A leucine in a loop, flanked by a proline and a second leucine, is the most distinctive residue of this site on small ribosomal subunit protein eS24 from unclassified Theionarchaea. Beside this hydrophobic patch, the site takes in charged strand residues and the end of a helix.

The target sequence is MTTQDRNLFKPNLQTERMEIQIIEEKDNPLLERKEIQLRVIQDAGSPKISDLRKKIAAQLSLDENLFVVQRVYAEYGMNESRCVLKIYNTEERLKAVEAVHVLRKNGLVEVSDESS

The starting design, a helical minibinder of 74 residues, is DFMSEEEFLRRARAIGASPENIAFARKLYSNVEIVRRQMETAGGYDRKYLQDTLNDLKHMIRNLFRKIKRENGQ

Computed backbone of the complex, before any changes:
């Protein structure tokens, strides 16, 4: 067994300490998306959306171009937060539905979107 | 402030919208009507969820019109 296999198992320290639990899951066929309420548990501060996205992609086996995370807020103290995960079938559909500021926070747009 | 389906289609066709975009617009407006009908019988919690869905559908319609303008040199 090579060290390469062991390195592939090792997540970065921030995502390893983060725990994600699904609270509620709904399909929205009229928008062709899945909507998931998540509870996020970590030892320090509010989670960064970039770290959340990495953990979500790994845990749920999702392409980062097919989902957005939003409405991240602390629910009880500093070690538990909630957020909404919205998953689309295509990048085109995601960009059609989501507002530019949501796309920007998720790192899914270029520097600016002046045409709107 | 929200454009009616009739006005959307009239303006989109005048701009030169593709048949695919016209069909998609008609589907979106149909979904708006489905949500509105569901809201007629929905109570509190479900009505709020339907209102959020309706708002996102309206945003999607606005984005589609912008896409149509971009594709046709506007």
């Amino acid at each position: 067994m090579t060290t390469q296999d062991r390195n592939l198992f090792k997540p970065n320290l921030q995502t390893e300490r983060m725990e994600i639990q699904i609270i509620e899951e709904k399909d929205n066929p009229l928008l062709e998306r899945k909507e998931i309420q998540l509870r996020v548990i970590q030892d320090a501060g509010s989670p960064k959306i970039s770290d959340l996205r990495k953990k979500i992609a790994a845990q749920l086996s999702l392409d980062e171009n097919l989902f957005v995370v939003q409405r991240v807020y602390a629910e009880y103290g500093m070690n538990e937060s909630r957020c909404v995960l919205k998953i689309y079938n295509t990048e085109e559909r995601l960009k059609a539905v989501e507002a530019v500021h949501v796309l920007r926070k998720n790192g899914l747009v270029e520097v600016s979107d002046e045409s709107s | 402030d929200f454009m009616s389906e009739e006005e959307f289609l009239r303006r989109a066709r005048a701009i030169g919208a593709s048949p695919e975009n016209i069909a998609f617009a008609r589907k979106l407006y149909s979904n708006v009507e489905i949500v509105r009908r569901q809201m007629e019988t929905a109570g509190g919690y479900d009505r709020k969820y339907l209102q959020d869905t309706l708002n996102d559908l309206k945003h999607m319609i606005r984005n589609l019109f912008r896409k149509i303008k971009r594709e046709n040199g506007q």

Nothing here is measured in the laboratory: structures and outcomes alike are computed.

In the starting model, N31 and I34 of the binder's second helix rest on target L30. Along the binder's third helix, Y49 meets the target's strands, T53, D56 and L57 surround target L31, and H59, M60 and N63 lie around target A96 and V97.

Following Y49H, the target is predicted to be bound about as well as by the starting design. The binder's tyrosine packs against target K26 and E35 and hydrogen-bonds to N28 and E35, whereas histidine keeps only the bond to E35. A ring that donates a hydrogen bond may suffice, although a new salt bridge from binder D56 to target K86 could also compensate. The mutation is not kept.

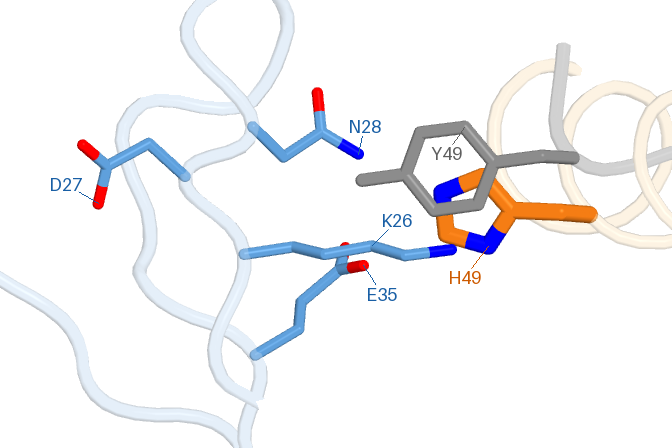
Y49H is shown near target K26, N28 and E35, with the old side chain gray, the new one orange and target residues blue. Throughout, dashed lines are the polar contacts of just the one model drawn; the discussion ignores those that don't recur across predictions.

Predicted binding improves after D56Y. The aspartate, in the middle of the third helix, touches target L31 and V97 and forms a salt bridge with R33. Tyrosine retains the hydrophobic contacts, lies against R33 and hydrogen-bonds to target K86. Its broad ring and polar tip plausibly suit this mixed surface, and the mutant becomes the best design so far.

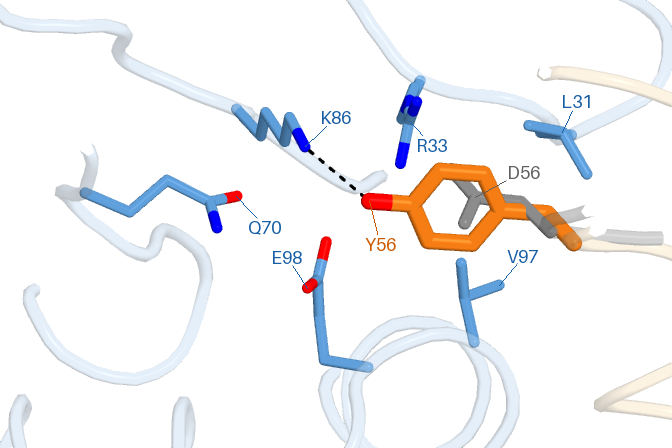
D56Y is shown among target L31, R33, K86 and V97.

N31P leaves the design a far weaker binder in prediction. The binder's asparagine rests on target L30 and hydrogen-bonds to its backbone. The mutant cannot be placed reliably on the target, so its contacts are unknown, but proline cannot donate that bond and probably distorts the second helix.

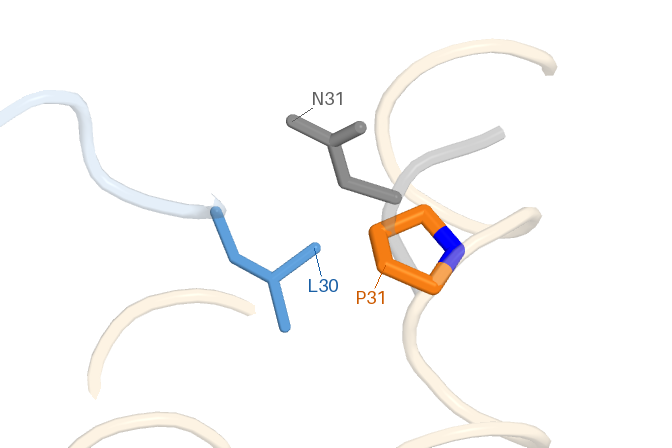
N31P is shown beside target L30.

As a result of Y56H, modelled affinity decreases. Histidine still touches target L31 and V97 but loses the tyrosine's contacts with R33 and K86. The smaller ring seems unable to span the same surface, and a new salt bridge from binder D52 to target R33 does not make up the difference.

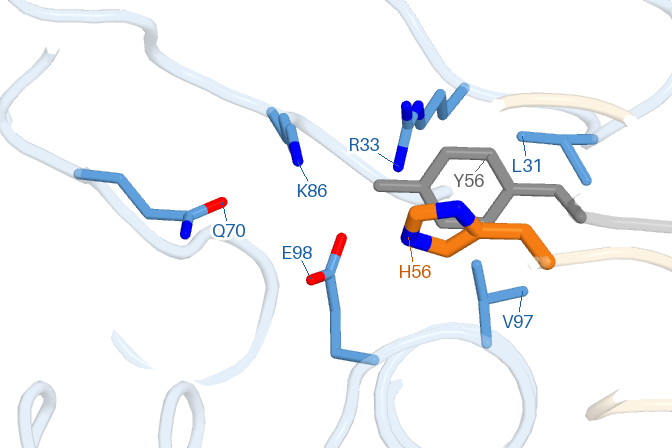
Y56H is shown with target L31, R33, K86 and V97.

N63V counts as a large loss for predicted binding. In the best design so far, this third-helix asparagine only grazes target A96. Valine packs against that alanine, while binder M60 loses contact with it. Such a modest exchange does not explain the size of the effect.

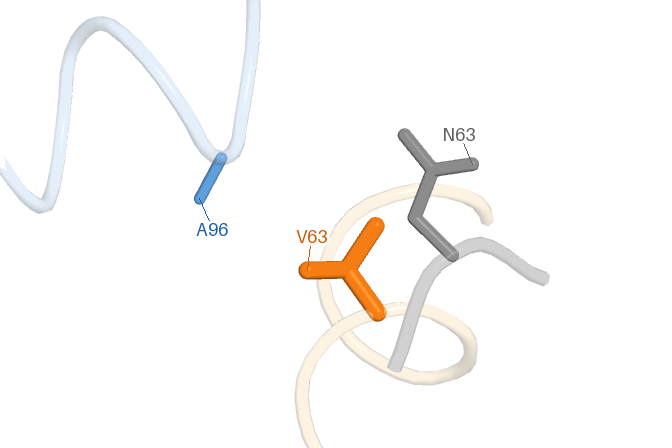
N63V is shown next to target A96.

Against the target, the N31R+M60A form is predicted to outperform the best design so far. Arginine preserves the asparagine's packing and backbone hydrogen bond at target L30 and adds packing and a salt bridge with E32, though it approaches the like-charged R93. In the third helix, alanine keeps the methionine's contact with target V97 but not A96, whose backbone now bonds to binder N63. Either the charge pair or the reduced bulk could be responsible, and both mutations are carried forward.

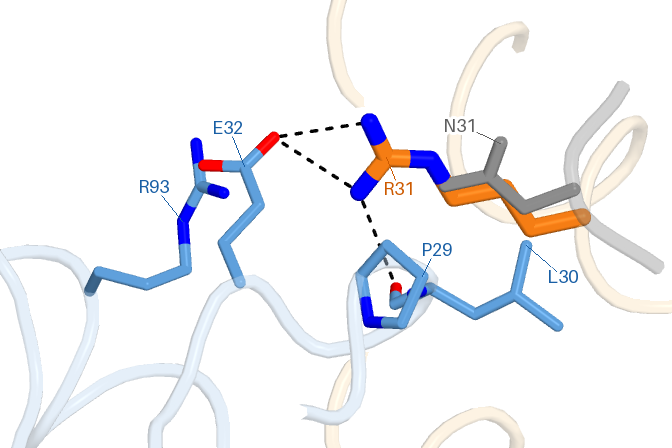
N31R is shown with target P29, L30, E32 and R93.

With Y49K, the target is expected to be bound far less well than by the best design so far. Lysine forms a salt bridge with target E35 but gives up the tyrosine's packing against K26 and E35 and its bond to N28. Since histidine is tolerated in the starting design, a flexible charged chain appears a poor substitute for a polar ring, particularly beside target K26.

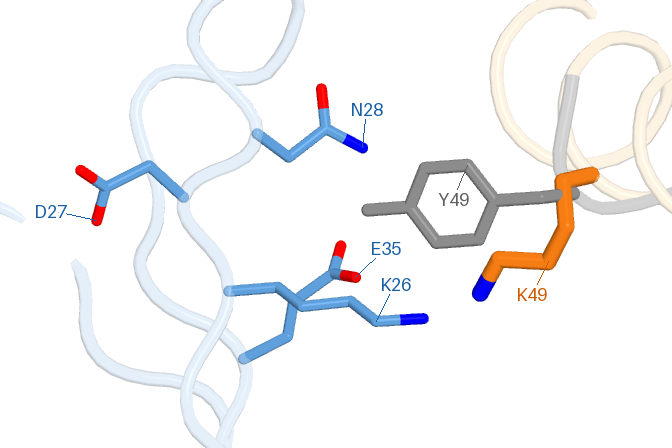
Y49K is shown near target K26, N28 and E35.

Computed binding deteriorates sharply after R31D+N63D. Beforehand, binder R31 engages target L30 and E32, and binder N63 bonds to the backbone of target A96 and E98. No dependable arrangement emerges for the mutant. Aspartate might be repelled by E32 at one position and fail as a hydrogen-bond donor at the other, but the effects cannot be separated.

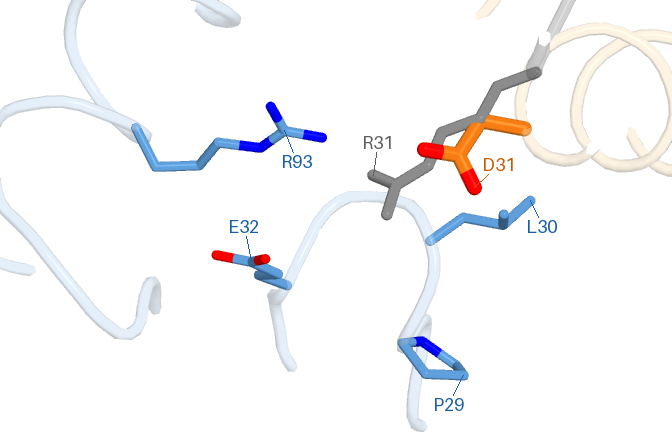
R31D is shown with target L30, E32 and R93.

Y56N+L57M makes for a much weaker predicted binder. Asparagine hydrogen-bonds to target R33, K86 and E98 and still touches V97, but lacks the ring's packing against L31 and R33. Methionine only brushes target L30 and L31, where leucine sat against L31. The binder shifts, and its K27 and R31 lose their respective bonds to target E32 and the L30 backbone. Polar contacts apparently do not replace the hold on the leucine loop.

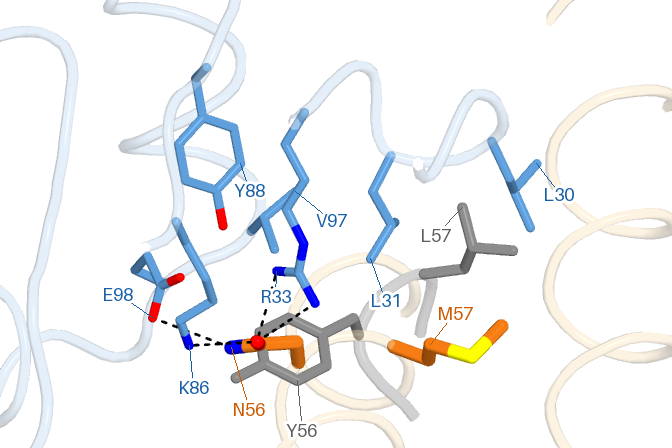
Y56N+L57M is shown among target L30, L31, R33, K86, V97 and E98.

With Q38I+Y56D+A60M, predicted affinity falls steeply. The mutations replace a second-helix glutamine that skims target L30, the alanine against target V97, and the tyrosine that covers target L31, R33 and V97 and now bonds to Q70 and K86. The modelled complex is too uncertain to supply new contacts or single out a cause.

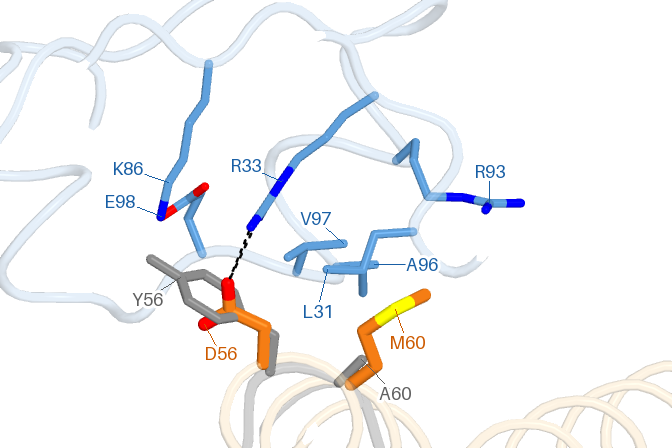
Y56D+A60M is shown with target L31, R33, K86, A96 and V97.

S30R+Y45K+H59R counts as a gain for predicted binding. Binder position 30 has no lasting target contact before or after, and position 45 loses only a glancing touch on target K26. At position 59, histidine bonds to the backbone of target E98 and touches A99, whereas arginine bonds to the backbone of V97 and lies along V97, E98 and A99. This longer contact is a plausible cause, though it is not tested alone. All three mutations are retained.

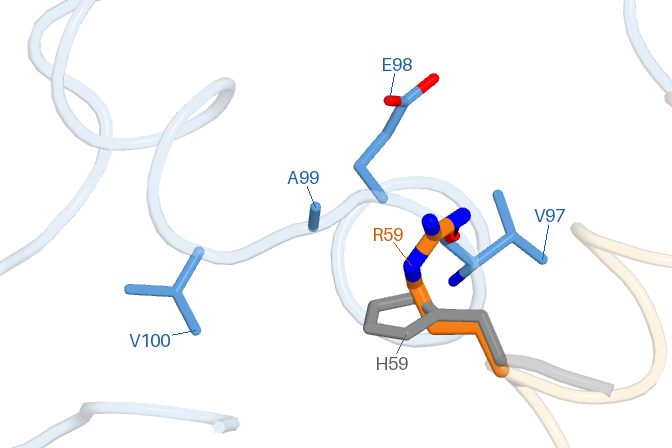
H59R is shown alongside target V97, E98 and A99.

The F2L+Y49F form performs worse in prediction than the best design so far. Binder position 2, in a loop, makes no persistent target contact with either side chain. Phenylalanine at 49 packs against target K26 and N28 but lacks the hydroxyl that bonds to N28 and E35, making it the likelier cause.

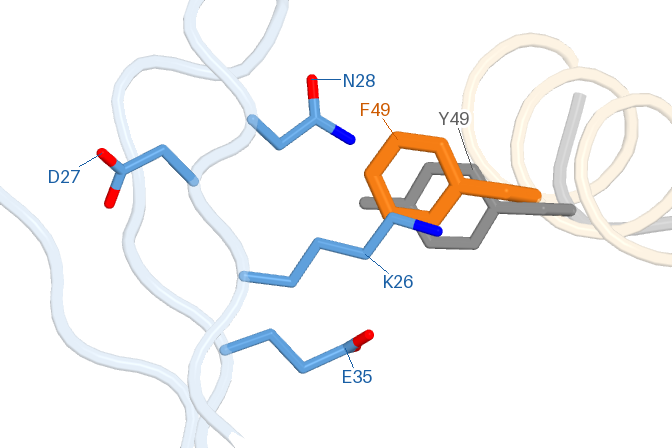
Y49F is shown near target K26, N28 and E35.

Following Q38M+Y56D, the target is predicted to be bound about as well as by the best design so far. Methionine, like glutamine, scarcely reaches target L30. Aspartate keeps the contact with target L31, loses those with V97 and Q70, and forms salt bridges with R33 and K86. Charge pairing may thus stand in for the ring in this background, although a contribution from M38 cannot be excluded. Neither mutation is kept.

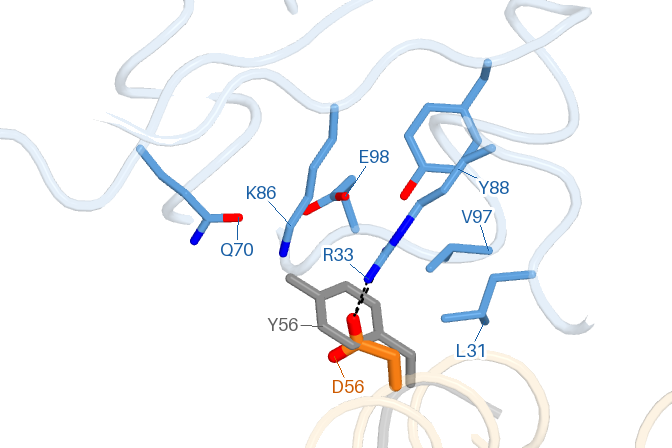
Y56D is shown among target L31, R33, Q70, K86 and V97.

Modelled binding deteriorates greatly after R59K+R66P. Lysine loses the arginine's backbone bond and packing, merely grazing target A99, and binder A60 parts from target V97. Position 66 has no stable target contact either way, but proline there may disrupt the third helix, so either mutation could be responsible.

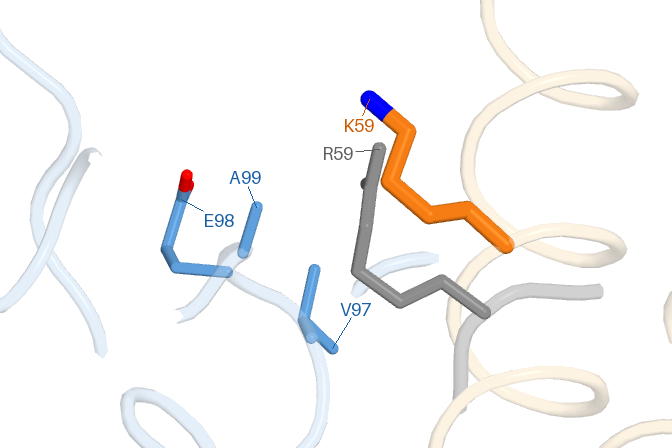
R59K is shown alongside target V97, E98 and A99.

T53V+R66N+R70Y leaves a binder predicted to be far weaker. Valine resembles threonine in shape and still packs against target L30 and L31, but cannot hydrogen-bond to N28. Binder positions 66 and 70 form no regular target contacts before or after. The missing hydroxyl is the simplest explanation, though removing the arginines also changes the binder's charge.

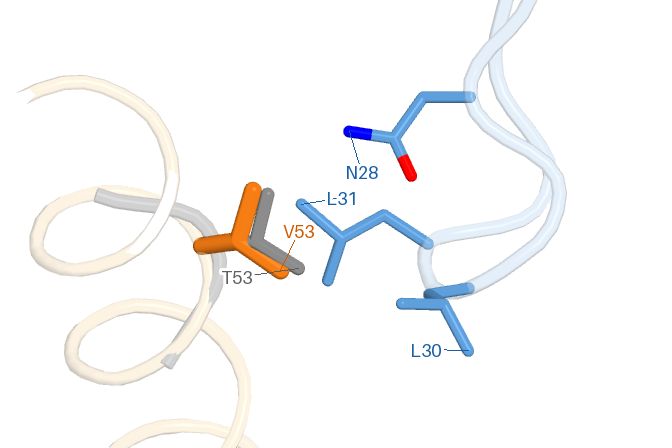
T53V is shown with target N28, L30 and L31.

As a result of N63A+R70N, computed affinity decreases. Alanine touches target A96 but cannot make the asparagine's hydrogen bond to its backbone, while binder position 70 still has no settled partner. The lost bond may contribute, but it cannot account for the earlier valine result, where the asparagine has no such bond to lose.

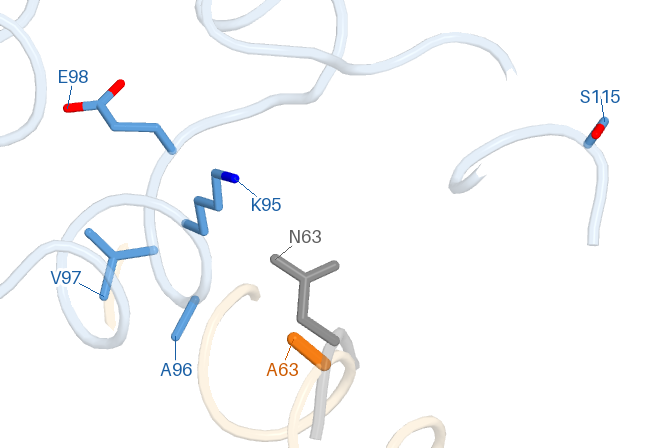
N63A is shown near target K95, A96, V97 and E98.

Y49F alone counts as a loss for predicted binding. The ring again rests against target K26 and N28 without the tyrosine's hydrogen bonds to N28 and E35. With binder F2 unchanged, this mutant isolates the removal of the hydroxyl and supports the inference that the position needs a polar ring.

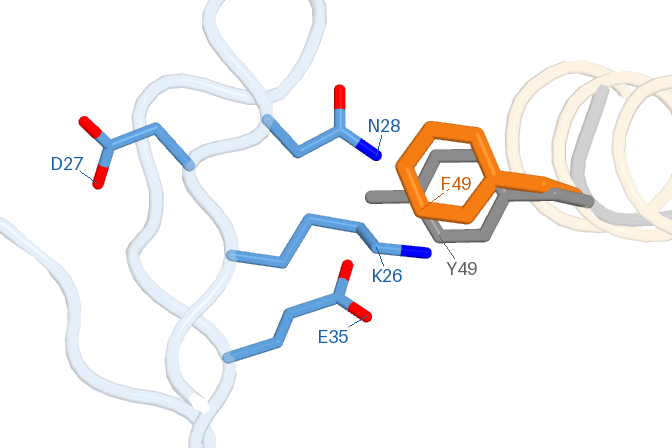
Y49F is shown with target K26, D27, N28 and E35.

The best design overall carries S30R+N31R+Y45K+D56Y+H59R+M60A. It is predicted to bind far better than the starting design, and its interface is modelled with confidence.

Its sequence is DFMSEEEFLRRARAIGASPENIAFARKLYRRVEIVRRQMETAGGKDRKYLQDTLNYLKRAIRNLFRKIKRENGQ

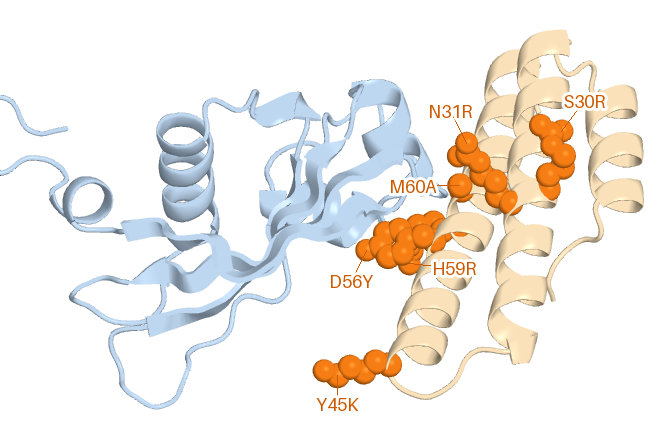
The final complex is shown with the target pale blue, the binder pale orange and side chains that differ from the start as orange spheres.

The predictions favor a binder that covers target L30 and L31, here with positions 31, 34, 53, 56 and 57, and surrounds that patch with polar contacts. At binder position 49 they favor a ring able to hydrogen-bond to target E35: tyrosine, or histidine in the starting background. At 56 they favor tyrosine, which reaches from target L31 and V97 to K86, although aspartate paired with R33 and K86 matches it in one combination. On the less direct evidence of combined mutations, they favor arginine at 31 for target E32 and the L30 backbone, threonine at 53 for target N28, leucine at 57, arginine at 59 along target V97 to A99, and a small alanine at 60. Asparagine is preferred at 63, by the backbone of target A96.

The predictions argue against lysine or phenylalanine at 49, histidine at 56, valine at 63 and proline within the interface helices. Asparagine at 56, aspartate at 31, and aspartate or alanine at 63 also fare poorly, though only tried in combination. An added salt bridge or hydrogen bond gives no assurance of better predicted binding when packing is surrendered to make it.